The surface this nanobody covers is mostly helical, with hydrophobic side chains lying among polar and charged ones. It belongs to a helix-turn-helix type 11 domain-containing protein from a Candidatus Aenigmatarchaeota archaeon. All structures and binding outcomes here are computed, with no affinity measurements behind them.

Target sequence: MVVFSLDKTIKVLIALARERLTKKQKLILRYLRDNHENITVTSLVPVLSEKLNCSESAVWNNLRSLRKASLVSYGCLDSKGIPAKLTDFGEIVSRELEVRV

Starting nanobody: QVQLVESGGGLVQAGGSLRLSCAASGSISSIVIMGWYRQAPGKERELVAAIFTGSDYTYYADSVKGRFTISRDNAKNTVYLQMNSLKPEDTAVYYCAALDARVPIVYWGQGTQVTVSS

Computed backbone of the complex, before any changes:
């Protein structure tokens, strides 16, 4: 009887998801994991620009990439009060960012 | 809650091509990765190719790069594995897999045999 381990399969796919991330993308995910406040993407961008020491344009580019990867969500039509947050997959990937330690 | 139905396996001569299909149905809204694993007799199961459902990102094992292409039909929740320039070493049971991020679980198809004769 062949049994697929859930941990092995998840670990490989999570490792793949992590490998594709840039340093800035990893830092954005860790920030969102560690900060549970309701913050809109328009309010978040200047904060990340300051914390990552990069332009707001660079922050937007990374957030768009993370959204396309299904790791973060935020209002794409800029509806009021839609917070920027990790998706369920973003939560899983962000938890695994610290496995090395 | 998720069902994966594979098709397209079979017997082919070395150098030939096959296209595998995997149709996903059920509660698929939280599937974030779909892909293909394979297992040959006496070998460990390996990830062959994967595609993220929300982006253009794809992954290929080194042994298949340049020969295999994974793609997704947006409308039908179906992934395809186009396998070209097949080698006897590609002989294996191929399994479709889908990662559901909400219940960190992988759903599996029943597997389809691919046999490449020399």
């Amino acid at each position: 009887m062949v049994v697929f381990s859930l941990d092995k399969t998840i670990k490989v796919l999570i490792a793949l998801a992590r490998e594709r991330l840039t340093k800035k993308q990893k830092l954005i995910l860790r920030y969102l994991r560690d900060n549970h406040e309701n913050i809109t993407v328009t309010s978040l961008v200047p904060v990340l620009s300051e914390k990552l020491n990069c332009s707001e344009s660079a922050v937007w580019n990374n957030l768009r990439s993370l959204r396309k990867a299904s790791l973060v969500s935020y209002g794409c039509l800029d509806s009021k009060g839609i917070p920027a947050k990790l998706t369920d997959f973003g939560e899983i990937v962000s938890r695994e960012l610290e496995v090395r330690v | 809650q998720v069902q994966l139905v594979e098709s397209g396996g079979g017997l082919v001569q070395a150098g030939g091509s096959l296209r595998l299909s995997c149709a996903a149905s059920g509660s698929i809204s939280s599937i974030v990765i779909m892909g293909w694993y394979r297992q040959a007799p006496g070998k460990e199961r390996e990830l062959v190719a994967a595609i993220f459902t929300g982006s253009d990102y794809t992954y290929y094992a080194d042994s298949v790069k340049g020969r295999f292409t994974i793609s997704r039909d947006n409308a039908k929740n179906t992934v395809y594995l186009q396998m070209n320039s097949l080698k006897p070493e590609d002989t294996a049971v191929y399994y479709c897999a889908a990662l559901d991020a909400r219940v960190p679980i992988v759903y599996w198809g029943q597997g389809t045999q691919v046999t490449v004769s020399s």

Numbering runs sequentially along each chain and follows no antibody scheme. Every mutation is in the binder, and each design is built on and compared with the working design, the best one so far.

What does Y57->F in CDR2 do? It weakens predicted binding. The tyrosine rests against target L16 and R20, whereas the phenylalanine version has no reliable placement on the target. The hydroxyl may suit the polar surroundings of the arginine, but no hydrogen bond from it is seen, so the contacts leave the cause open.

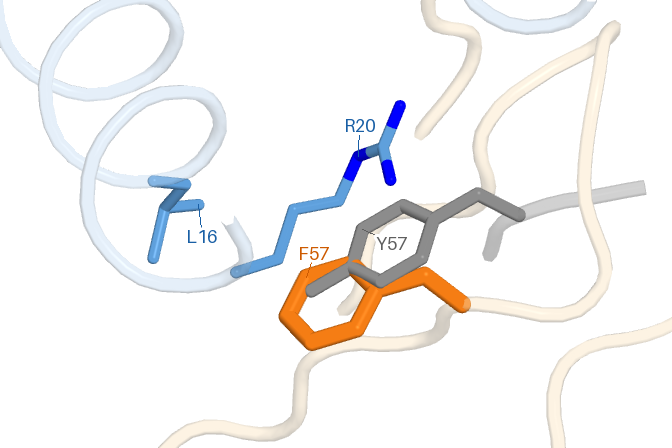
Y57->F beside target L16 and R20, with the old side chain gray, the new one orange and target residues blue. Each close-up shows one of several predicted models, with close polar atoms joined by dashes; the text follows the consensus of the predictions, so the two can differ.

How does the binder fare with A101->G and R102->H in CDR3? Predicted binding is stronger, and this becomes the working design. Alanine packed against target F89, while glycine only grazes D88, F89 and I92. Histidine lies against target D88 and hydrogen-bonds to it, where arginine merely brushed it. Framework R45 and W108 lose touch with target F4. The new bond or a more flexible loop could help, but the two effects cannot be separated here.

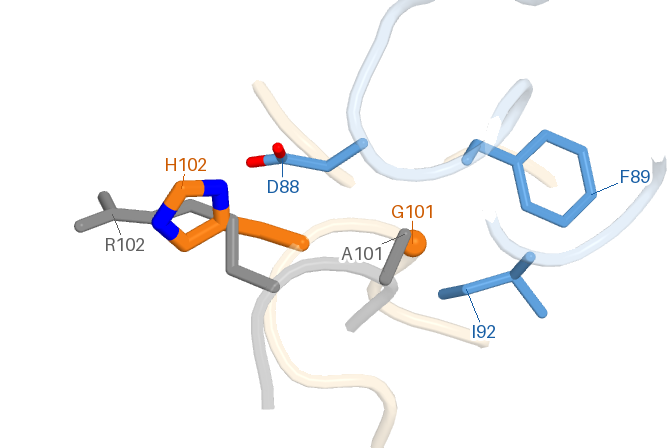
A101->G and R102->H with target D88, F89 and I92.

What follows from V32->A in CDR1 together with P104->L in CDR3? Predicted binding is about unchanged, so the working design stays. Alanine still meets target F89, as valine did, and position 104 trades target L6 for F89 while keeping I92. The binder shifts: its S30 gains a backbone hydrogen bond with target S70, I33 reaches F89, and H102 packs on T87 instead of D88. These nonpolar swaps seem to rearrange the interface without net benefit.

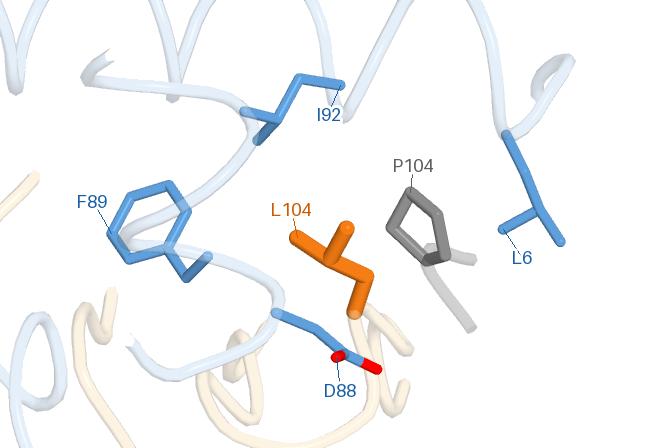
P104->L among target L6, D88, F89 and I92.

Suppose V32->E is paired with Y57->L: what then? The prediction is for much weaker binding. Valine lay on target F89 and tyrosine on R20, and now no dependable complex emerges. A charge against a hydrophobic ring could be costly, as could losing an aromatic face beside arginine.

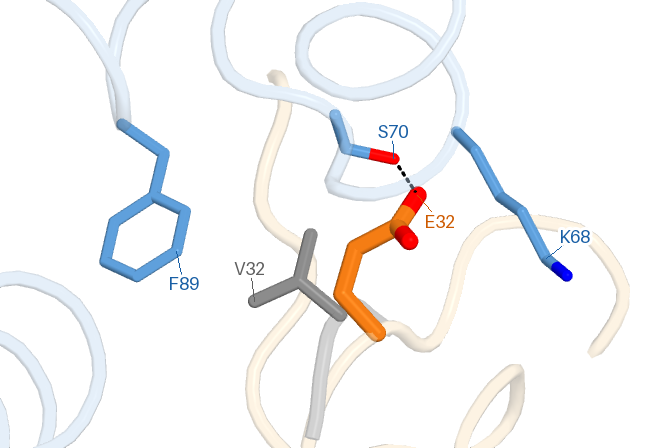
V32->E near target K68, S70 and F89.

What is the effect of V32->M with G101->V? Predicted binding falls steeply, and the binder's position becomes uncertain. V32 packed against target F89, and G101 skimmed that residue and its neighbours. Both replacements are larger, so crowding around the ring is plausible, though either could be responsible.

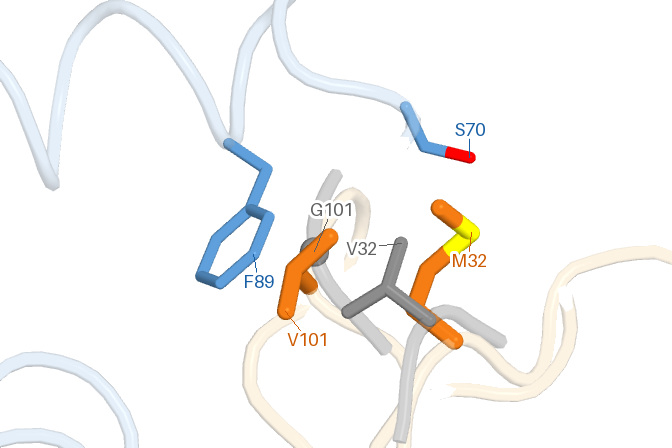
G101->V and V32->M with target S70 and F89.

What happens with Y59->V alone, in CDR2? Binding is predicted to be far weaker. Tyrosine covered target L16, and with valine no convincing arrangement is found. Valine is hydrophobic, but probably too short to replace a broad ring lying over leucine.

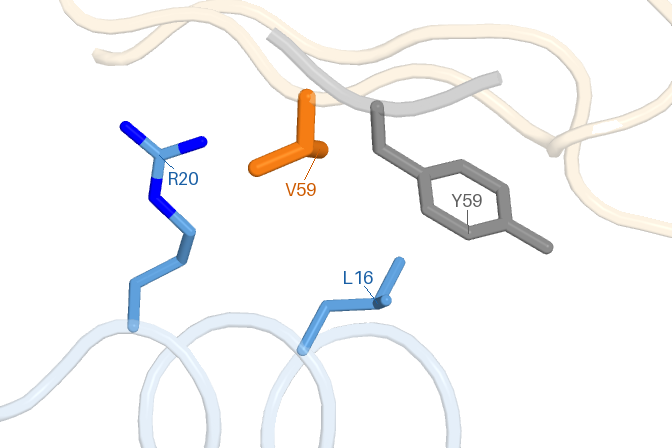
Y59->V beside target L16 and R20.

Where do S55->L in CDR2 and G101->A lead? They give weaker predicted binding. Serine lightly touched target R20 and K68, whereas leucine settles on A69. The restored alanine packs against target F89 and makes a hydrogen bond with it, backbone to backbone. However, binder F52 loses its packing on target R20, and H102 its packing on D88. Those losses may outweigh the gains, and leucine may be ill suited to a spot near two basic residues.

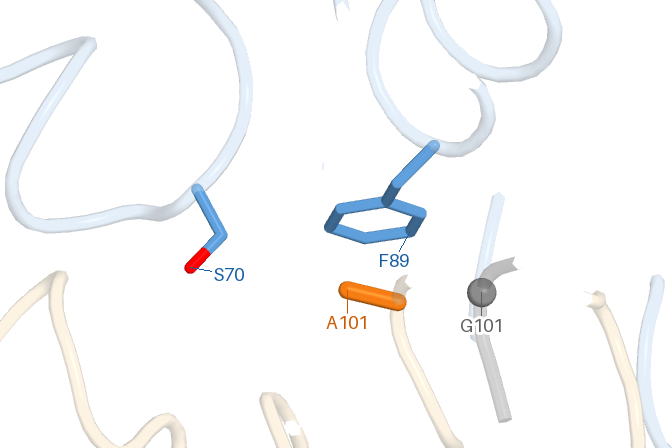
G101->A with target S70 and F89.

How does CDR1 respond to V32->I and I33->V together? Much weaker binding is predicted. V32 sat on target F89 and I33 on L13, and the mutant cannot be placed with confidence. The pair only moves a methylene group from one residue to the next, which suggests that shape matters here as well as hydrophobicity.

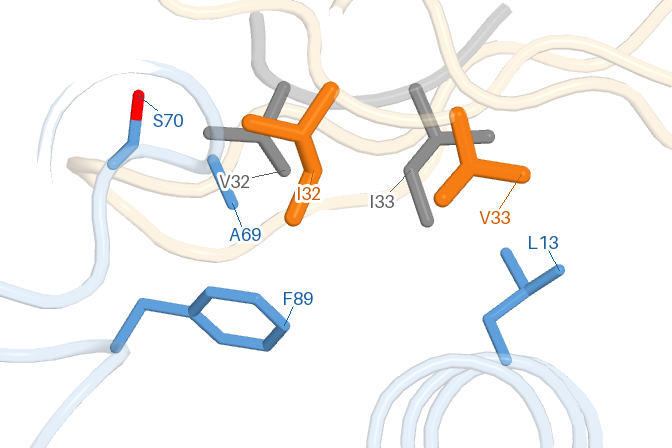
V32->I and I33->V among target L13, A69, S70 and F89.

What about L99->E in CDR3? Predicted binding weakens greatly, with no trustworthy complex. Leucine spans target L13 and F89, two hydrophobic residues distant in sequence but close in the fold. A glutamate there would probably have to shed water with no positive partner to compensate.

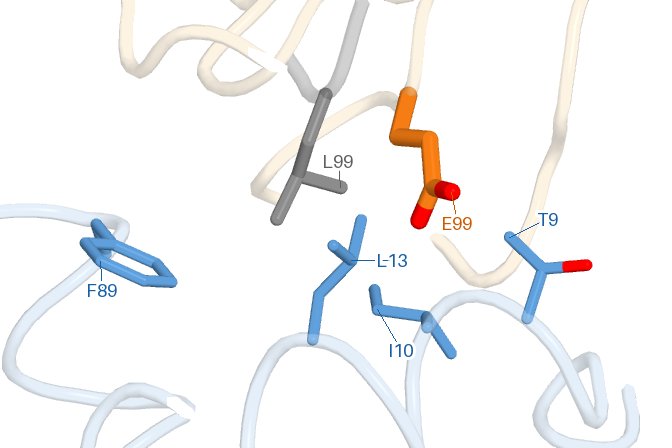
L99->E with target T9, I10, L13 and F89.

What comes of T53->I in CDR2 combined with H102->R? Stronger binding is predicted, and both mutations enter the working design. Threonine had no consistent contact, and isoleucine just reaches target K68. The returning arginine gives up histidine's hydrogen bond and packing with target D88, only brushing D88 and I92. These contacts do not explain the gain, but the histidine bond is evidently dispensable in this setting.

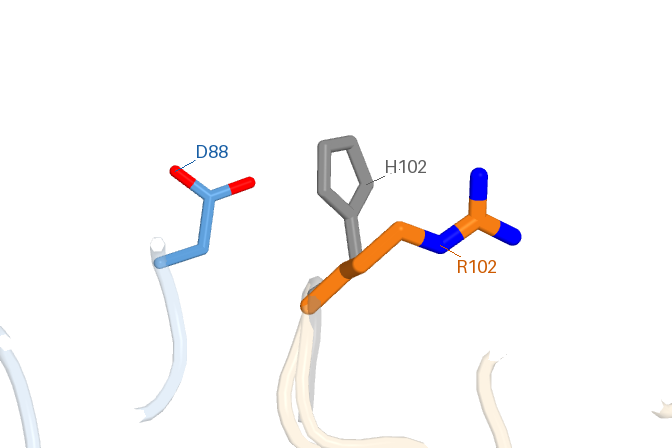
H102->R beside target D88.

How does Y59->I compare with the working design? Its predicted binding is far weaker. Tyrosine's contact with target L16 gives way to an unresolved interface, as it did with valine. A somewhat longer branched chain apparently cannot stand in for the flat ring either.

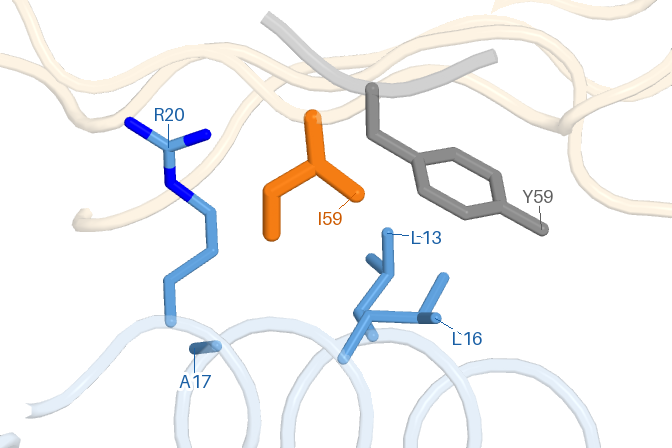
Y59->I near target L13, L16, A17 and R20.

What does V32->S do by itself? It sharply weakens predicted binding. Valine packed on target F89, and the serine version finds no settled position. Since the similarly small alanine was tolerated, albeit alongside P104->L, polarity next to the ring is a likelier problem than size.

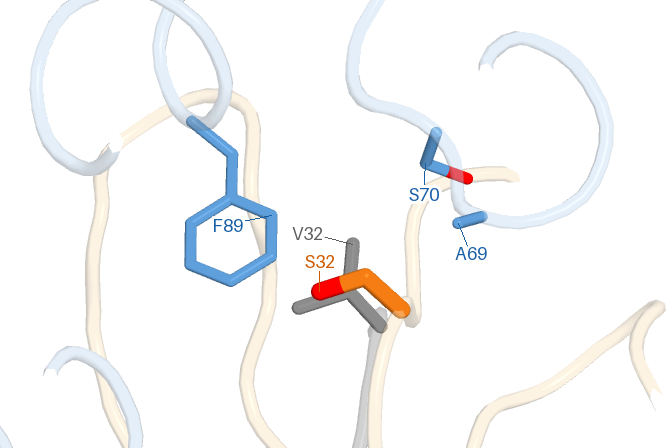
V32->S near target A69, S70 and F89.

What results from G54->S in CDR2 plus L99->W? Predicted binding is much weaker, and the complex is poorly defined. Glycine grazed target K68, while leucine fitted against L13 and F89. Tryptophan may be too bulky for that space, or the CDR2 turn may need glycine's backbone freedom.

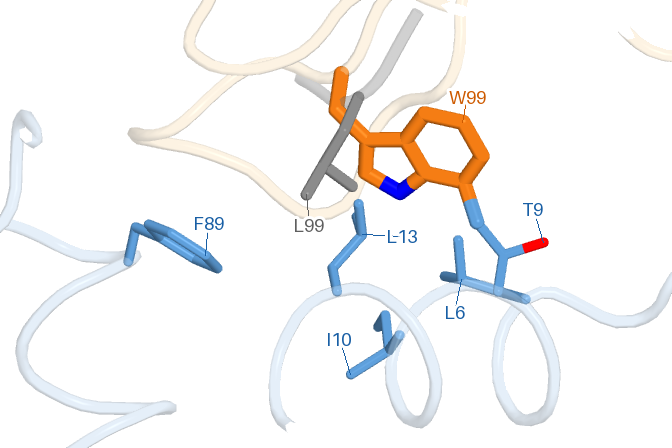
L99->W among target L6, T9, I10, L13 and F89.

How do F52->S and Y59->F, both in CDR2, play out? The pair brings a large drop in predicted binding. F52 covered target L16, A17 and R20, and Y59 also lay on L16, but the mutant has no credible placement. Serine removes a broad hydrophobic surface, which seems the likelier cause, although losing the tyrosine hydroxyl may also matter.

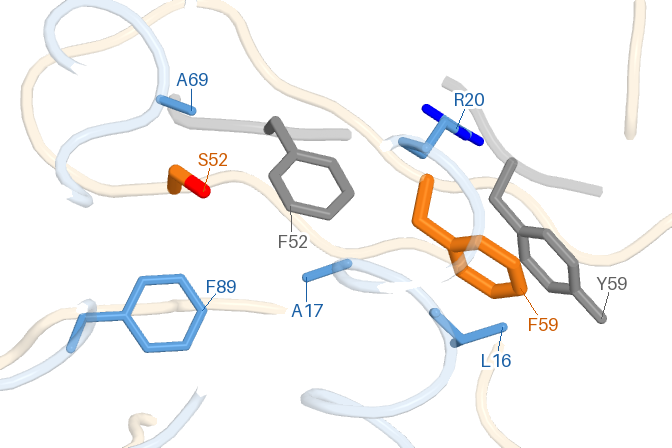
F52->S and Y59->F with target L16, A17, R20, A69 and F89.

What if G54->Q accompanies G101->K? Binding is expected to be much weaker. G54 lay just within reach of target K68, and G101 of D88, F89 and I92. Although lysine could in principle pair with D88, no reliable interface forms. Long side chains may lack room, or may distort loops that depend on glycine.

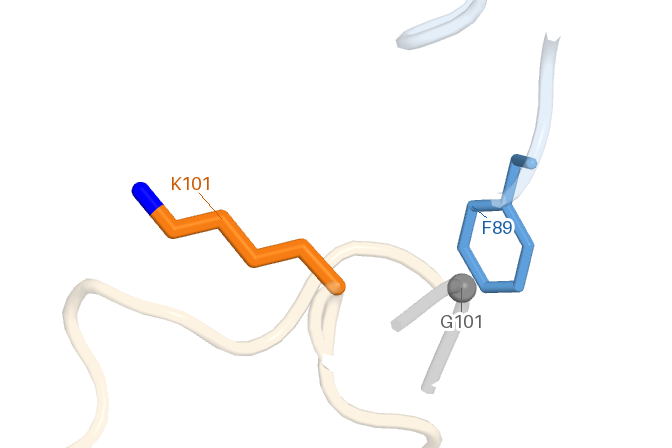
G101->K beside target F89.

What difference does V106->I in CDR3 make? Predicted binding grows stronger, and the mutation joins the working design. Valine packed only on target I10, while isoleucine reaches T9, I10 and L13. The extra carbon appears to fill space along the helix, extending a nonpolar contact while keeping the same branched base.

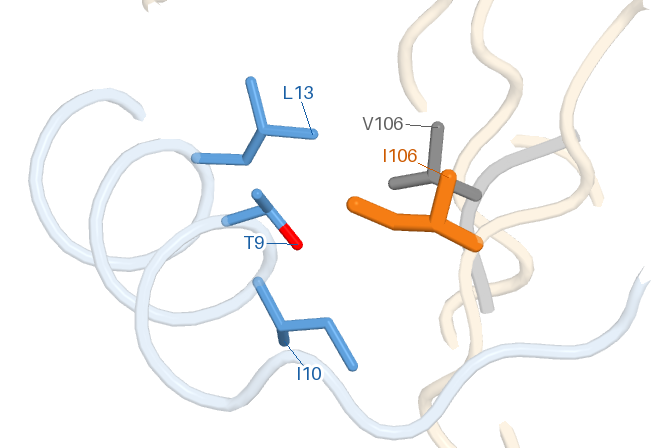
V106->I against target T9, I10 and L13.

How does T58->P in CDR2 turn out? Predicted binding is far weaker. Neither residue makes steady contact with the target, and binder L99 even gains packing on target I10, so contacts do not account for the loss. Proline restricts the backbone and lacks an amide hydrogen, which may disturb the strand carrying binder Y57 and Y59.

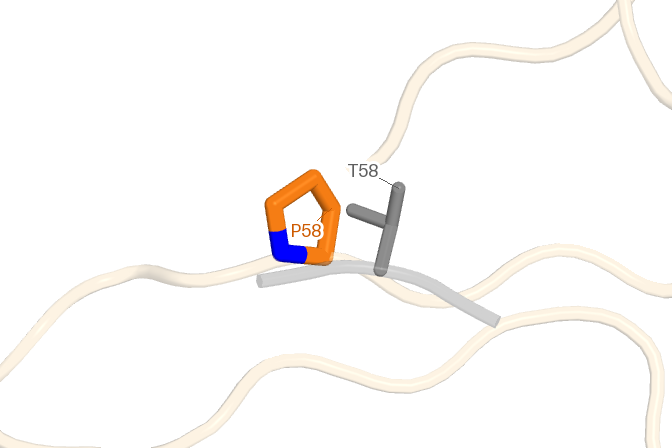
T58->P, with no target residue close enough to be drawn.

What is the outcome of Y59->M with I106->S? The combination greatly weakens predicted binding and leaves the binder's placement in doubt. Tyrosine lay on target L16, and isoleucine on T9, I10 and L13. Methionine lacks the ring and serine is small and polar, so either or both may undo hydrophobic packing.

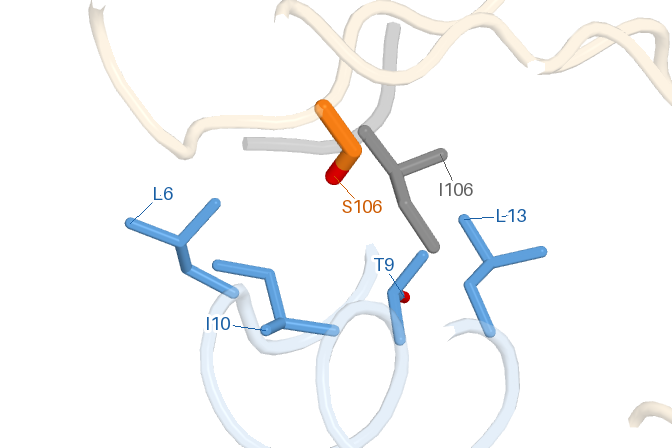
I106->S near target L6, T9, I10 and L13.

The best design overall carries T53->I, A101->G and V106->I, with position 102 back at its original arginine. Its predicted binding is far stronger than that of the starting nanobody, and its interface is modelled with confidence.

Final nanobody: QVQLVESGGGLVQAGGSLRLSCAASGSISSIVIMGWYRQAPGKERELVAAIFIGSDYTYYADSVKGRFTISRDNAKNTVYLQMNSLKPEDTAVYYCAALDGRVPIIYWGQGTQVTVSS

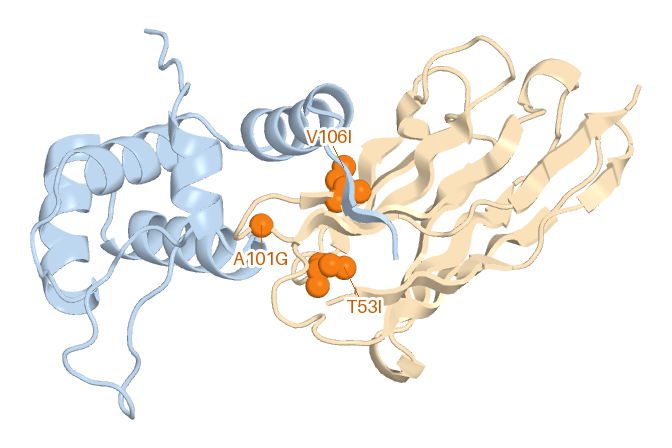
The whole final complex, with the target pale blue, the binder pale orange and side chains that differ from the start as orange spheres.

For this target, the predictions favor closely fitted nonpolar side chains over I10, L13 and F89. On the binder, that means a compact hydrophobic residue at 32, leucine at 99 and isoleucine at 106, supported by I33 and P104. Position 106 gives the only gain traceable to a single mutation. Over target L16, A17 and R20, they favor the aromatic group of F52, Y57 and Y59, with tyrosine specifically preferred at 57. The glycines at 54 and 101 are best kept, though they were changed only in pairs.

In the final model, the framework adds packing through Y37, L47 and W108 on target T9, V12 and L13. Polar contacts complete the interface: binder E44 forms a salt bridge with target K8, S55 hydrogen-bonds to R20, Y37 bonds to the backbone of T9, and the G101 backbone bonds to that of F89.

The predictions argue against serine at 32, a negative charge at 99, branched aliphatic residues at 59 and proline at 58. Less certainly, they also disfavor extra bulk beside target F89.